User: The target is a DUF4276 family protein from Actinomycetes.

Target sequence: MTRIVASVVEGHGEVKALPELLRRITNEAGIFDSQVAEPFRLGRDHMRSTKVRDAVRMQWANINQRGGIGVVVVLYDSDDDDPQQCVKATREALEGQEAVVAVAVREYEAWFLAGIESLRDHRAVKDDAAYPKDPEAKRGAKEALQEQMIENYAETRHQVAFSSRLDLDATARRSPSFARFREQFLASLTAA

Starting minibinder: MDEDEEESRRRAEEFLRENYSEEELEELRENDDIETVLDNWSFLERLFPDSPRKQRRFIQGFLR

Model: All the structures and binding outcomes discussed here are computer predictions, not measurements.

User: What does E5→N + F48→A do to the binder?

Model: Predicted binding is essentially unchanged, so the starting design remains the incumbent. Binder E5 only grazes the target's H12, and asparagine makes no lasting contact. Alanine gives up F48's contact with target M58, but binder F62 now reaches that methionine, which may compensate.

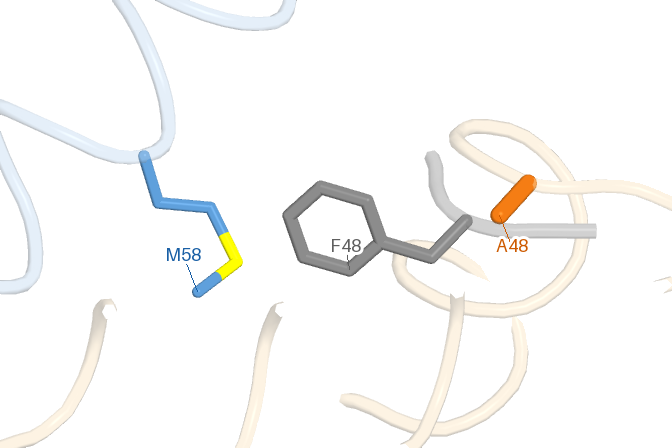
F48→A beside target M58, with the old side chain in gray, the new one in orange and target residues in blue. Each close-up shows one of several predicted models, with close polar atoms joined by dashes; a bond that most other predictions lack is treated as absent in the text.

User: What about L47→V + F48→Y?

Model: Predicted affinity increases, and this variant becomes the incumbent. Like leucine, valine rests against target M58, A61 and N62 and keeps a backbone hydrogen bond to Q65. Tyrosine preserves the ring contact with M58. The new interactions lie elsewhere: binder N31 makes a backbone hydrogen bond to target H46, binder D32 a salt bridge to target R41, and binder D39 a hydrogen bond to target H12. The pair may help the binder seat better, though this variant cannot separate their effects.

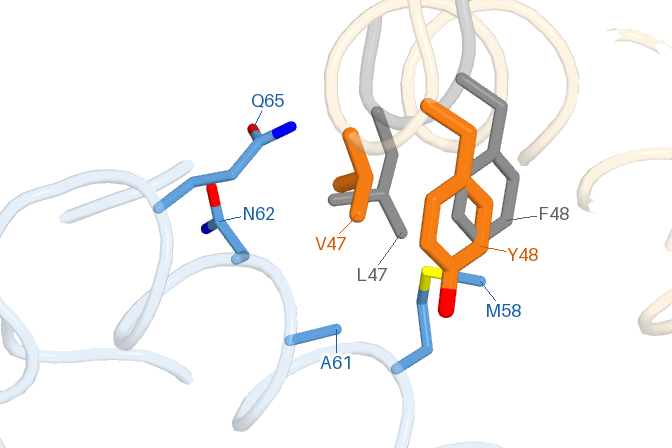
L47→V + F48→Y with target M58, A61, N62 and Q65.

User: How does E35→G + N40→W fare?

Model: It is predicted to destabilize the complex severely. Tryptophan retains the asparagine's contact with target F40 and its hydrogen bond to the R41 backbone, while glycine loses only a faint touch on R41. However, the binder shifts, its N31 and D33 let go of target H46, and its D32 parts from target R41. A bulky ring could force that movement, or glycine could loosen the binder's third helix.

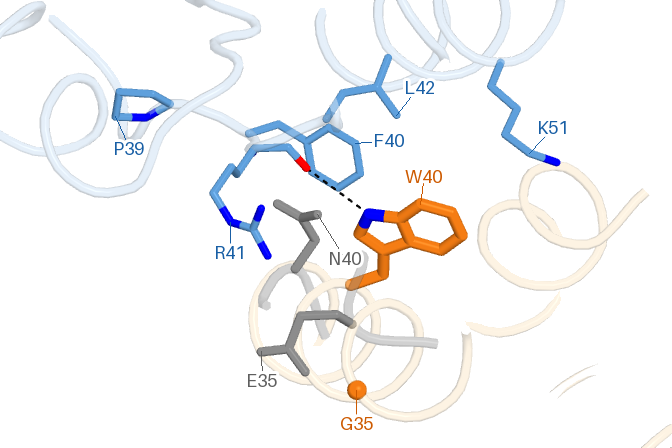
E35→G + N40→W with target P39, F40, R41, L42 and K51.

User: And N31→D + D39→N on the incumbent?

Model: Predicted binding is reduced. Binder position 31 loses its backbone hydrogen bond to target H46. At binder position 39, asparagine still lies against target R41, but the salt bridge and the hydrogen bond to target H12 disappear. Binder D32 also loses its bridge to R41. Removing an acid beside that arginine is a plausible cost, although either change could be responsible.

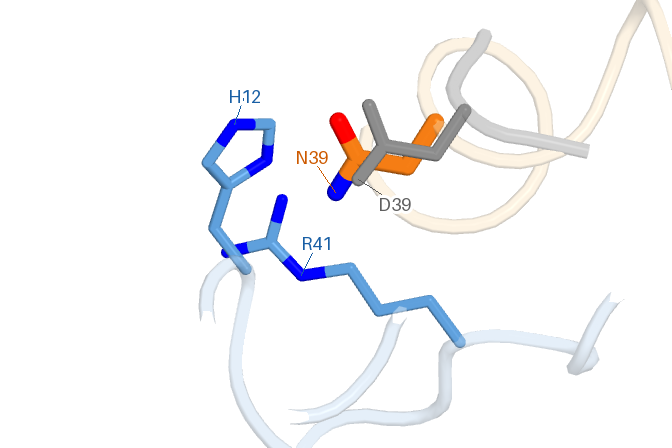
D39→N with target H12 and R41.

User: What happens with L44→F alone?

Model: That change is predicted to be harmful. Binder L44 touches target M58, and phenylalanine reaches target F40 as well. Some contacts form elsewhere, but the binder's N31, D32 and D39 lose their polar links to target H46, R41 and H12, respectively. The ring may fit this hydrophobic patch only by disturbing the binder's placement.

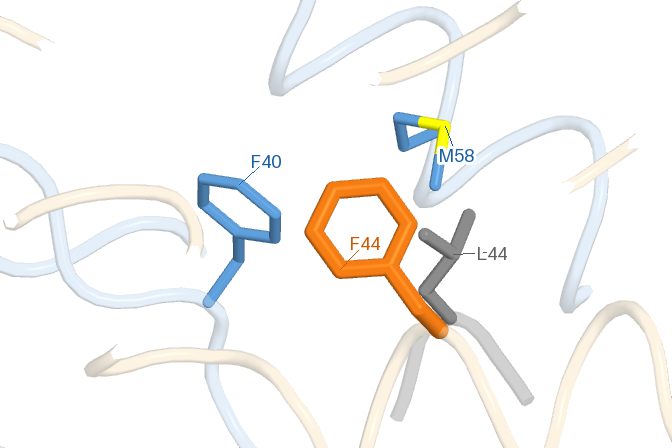
L44→F with target F40 and M58.

User: What is the effect of E27→V + T36→I?

Model: Predicted affinity decreases. Binder position 27 stays clear of the target with either residue. T36 contacts target F40, and isoleucine extends to L42, H46 and K51 too. Meanwhile, binder N31 and D33 lose their hydrogen bonds to target H46, and binder D32 its bridge to target R41. Isoleucine may crowd this polar area, though valine could also unsettle the binder's second helix.

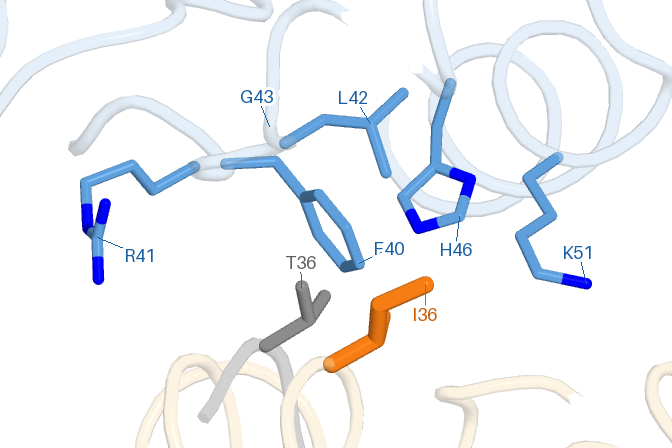
T36→I with target F40, R41, L42, G43, H46 and K51.

User: Suppose the tyrosine is reverted, with Y48→F?

Model: The reversion is predicted to be deleterious. Both rings touch target M58, but with phenylalanine the salt bridge from binder D32 to target R41 is lost. Since only a hydroxyl differs, tyrosine appears to contribute to the earlier gain. It has no evident hydrogen-bond partner on the target, so the contacts leave the mechanism unclear.

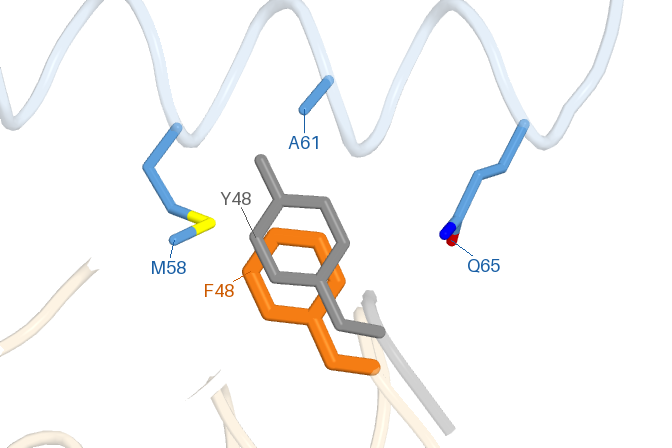
Y48→F with target M58, A61 and Q65.

User: What does F43→L do?

Model: Predicted binding is improved, making this the new incumbent. Binder F43 lies against target F40, M58, Q59 and N62. Leucine keeps F40 and M58 and trades the others for E38. Binder S42 gains a hydrogen bond to target E38, and binder R46 a backbone hydrogen bond to target Q65, though binder N31 releases target H46. A smaller hydrophobic side chain probably lets the third helix settle more comfortably.

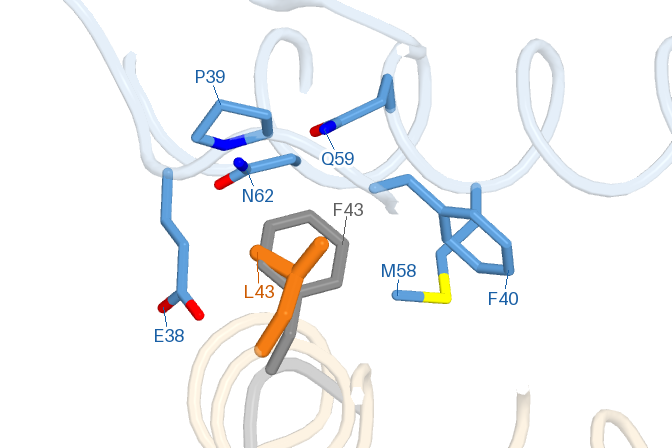
F43→L with target E38, P39, F40, M58, Q59 and N62.

User: And L43→D at the same position?

Model: Predicted affinity decreases sharply. Where leucine nestles against target E38, F40 and M58, aspartate merely brushes the surface. Binder S42 and R46 both lose their links to target E38, and R46 ends up near the positively charged target R66. An acid is probably ill suited to a hydrophobic patch bordered by a glutamate.

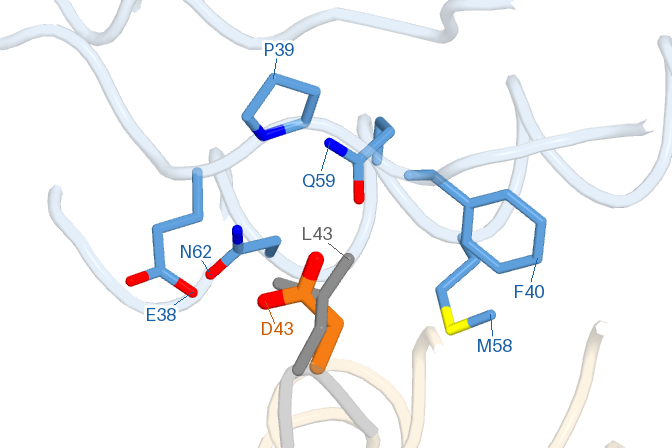
L43→D with target E38, P39, F40, M58, Q59 and N62.

User: How about V47→I + F62→L?

Model: The pair is predicted to destabilize the complex. Isoleucine keeps target M58 and N62 and makes a backbone hydrogen bond to Q65, but loses A61. The bigger local loss is at binder F62, which lies against target F40, L42, K51 and D54 and makes a backbone hydrogen bond to K51. Leucine only skims K51 and D54. The missing ring is a likely cause, though neither change is isolated.

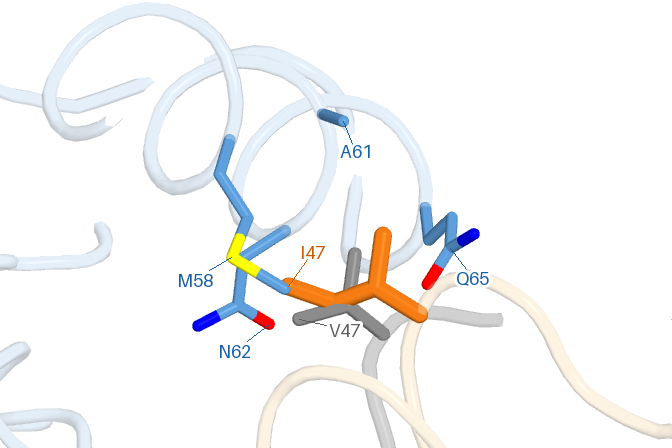
V47→I with target M58, A61, N62 and Q65.

User: What comes of R46→E?

Model: It is predicted to be very harmful, and the binder can no longer be placed reliably on the target. In the incumbent, binder R46 forms a salt bridge with target E38 and a backbone hydrogen bond to target Q65. Glutamate would presumably repel E38, but this variant's contacts are too uncertain to confirm that.

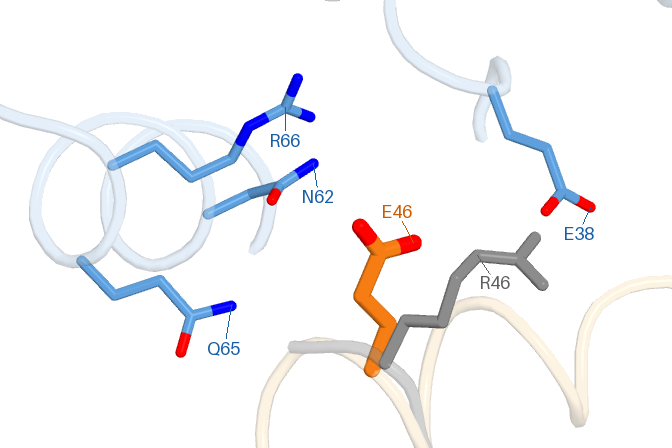
R46→E, laid onto the earlier design's pose, with target E38, N62, Q65 and R66.

User: What about E6→R + D32→L?

Model: This variant is predicted to be beneficial and takes over as the incumbent. Neither new residue holds a contact with the target. Leucine actually gives up D32's salt bridge to target R41 and its hydrogen bond to the target's G43 backbone, and binder D39 loses its bond to target H12. The contacts do not explain the gain, which might come from the binder's own fold or its less negative charge. The result also cautions against blaming earlier setbacks on the lost D32 bridge alone.

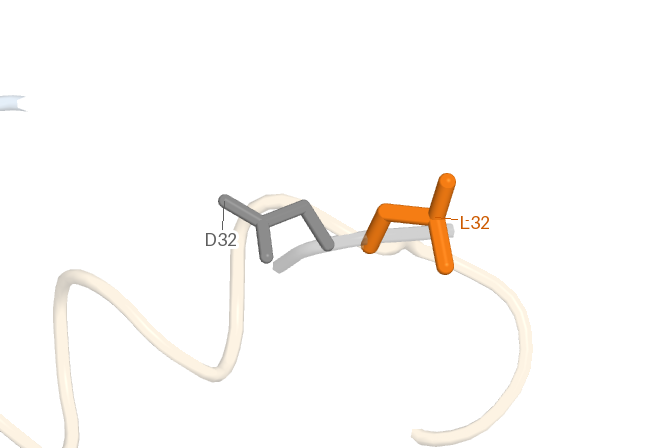
D32→L, with the old binder laid onto the new pose and no target residue close enough to draw.

User: What does Y48→D + F62→D do?

Model: Predicted binding is greatly reduced. In the incumbent, binder Y48 touches target A61, while binder F62 spans target F40, L42, K51 and D54. Neither aspartate maintains a contact. The binder moves, pulling its L43 off target E38 and M58 and its V47 off target A61. Replacing both rings with small charged groups probably strips away hydrophobic support, though their separate shares are unknown.

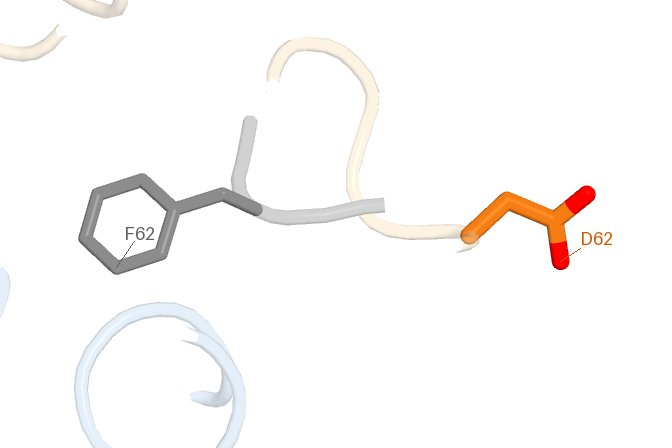
F62→D, with the old binder laid onto the new pose and no target residue near enough to show.

User: And E30→R + N31→D?

Model: Predicted affinity decreases steeply. Neither binder position engages the target before or after, so direct contacts offer no explanation. Elsewhere, binder E5 gains a salt bridge to target K16, but binder R46 and F62 lose their backbone hydrogen bonds and Y48 leaves target A61. The changes may reshape the turn leading into the binder's third helix.

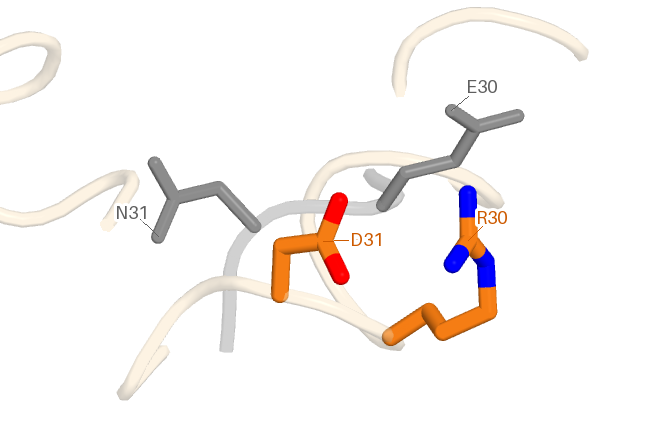
E30→R + N31→D, with no target residue close enough to draw.

User: How does N31→D + G61→Y turn out?

Model: It is predicted to be strongly deleterious. Binder position 31 again stays off the target. G61 hardly meets target D54, whereas tyrosine leans on it and hydrogen-bonds to target K51, R53, D54 and R57. Yet binder L43, Y48 and F62 lose contact with target E38, A61 and L42, respectively. Tyrosine may displace the binder, but N31→D is also suspect, since every variant carrying it has lost ground.

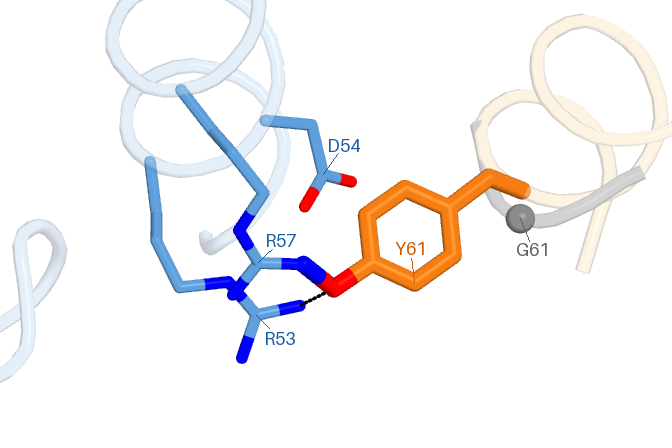
G61→Y with target R53, D54 and R57.

User: What about L44→M?

Model: Predicted binding is reduced, so the incumbent stays. Methionine touches target M58 just as leucine does. Binder D39 regains target H12, but binder D33 loses its salt bridge to target K51, R46 its backbone bond to target Q65, and F62 its contact with target L42. Since phenylalanine also falls short here, leucine's compact, branched shape seems to matter beyond hydrophobicity alone.

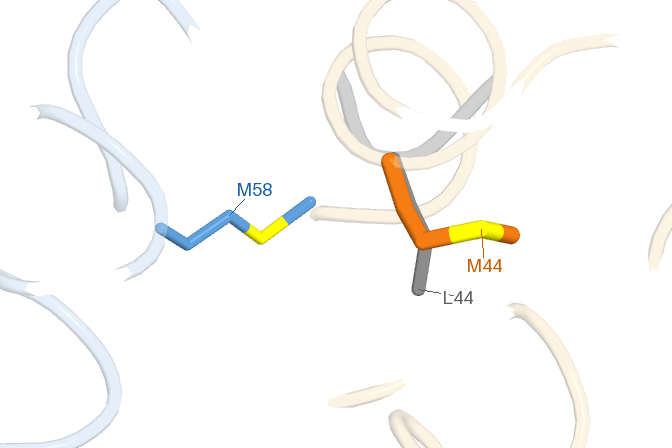
L44→M with target M58.

User: Which design is best overall?

Model: It is the incumbent carrying E6→R + D32→L + F43→L + L47→V + F48→Y. Its predicted affinity is far higher than the starting design's, and its interface is modelled with confidence.

Final minibinder: MDEDERESRRRAEEFLRENYSEEELEELRENLDIETVLDNWSLLERVYPDSPRKQRRFIQGFLR

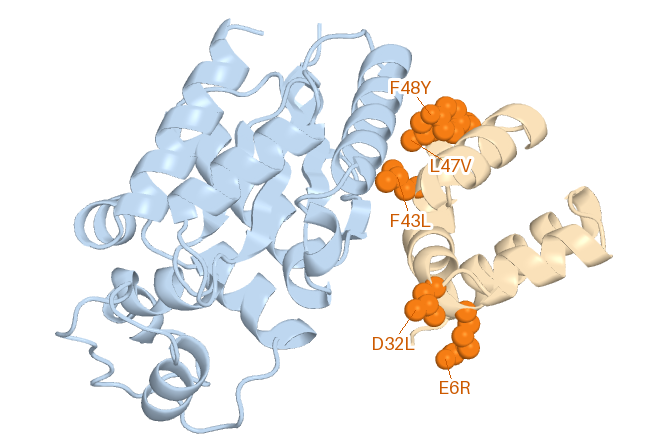
The whole final complex, with the target in pale blue, the binder in pale orange and side chains that differ from the start as orange spheres.

User: What does this target want from a binder?

Model: The predictions favor well-fitted hydrophobic side chains over the target's F40 and M58. On the binder's third helix, that means leucines at 43 and 44, supported by T36 and V47. Tyrosine is preferred to phenylalanine at binder position 48, beside target A61. From the fourth helix, the rings of F58 and F62 complete the cover, with F62 reaching target L42, K51 and D54.

Around that core, the favored design pairs binder D33 with target H46 and K51, binder D39 with target R41, binder N40 with the R41 backbone, and binder S42 with target E38. Arginine is strongly favored over glutamate at binder position 46, although the final model shows it near target R66 and without its E38 salt bridge. Binder position 32 needs no acid.

The predictions argue against acids at binder positions 43 and 46 and against phenylalanine or methionine at 44. Less certainly, because these changes come in pairs, they disfavor aspartate at 31, losing the charge at 39 or the ring at 62, and added bulk at 36, 40 or 61. On this surface, a larger side chain often gains local contacts while the design as a whole loses predicted affinity.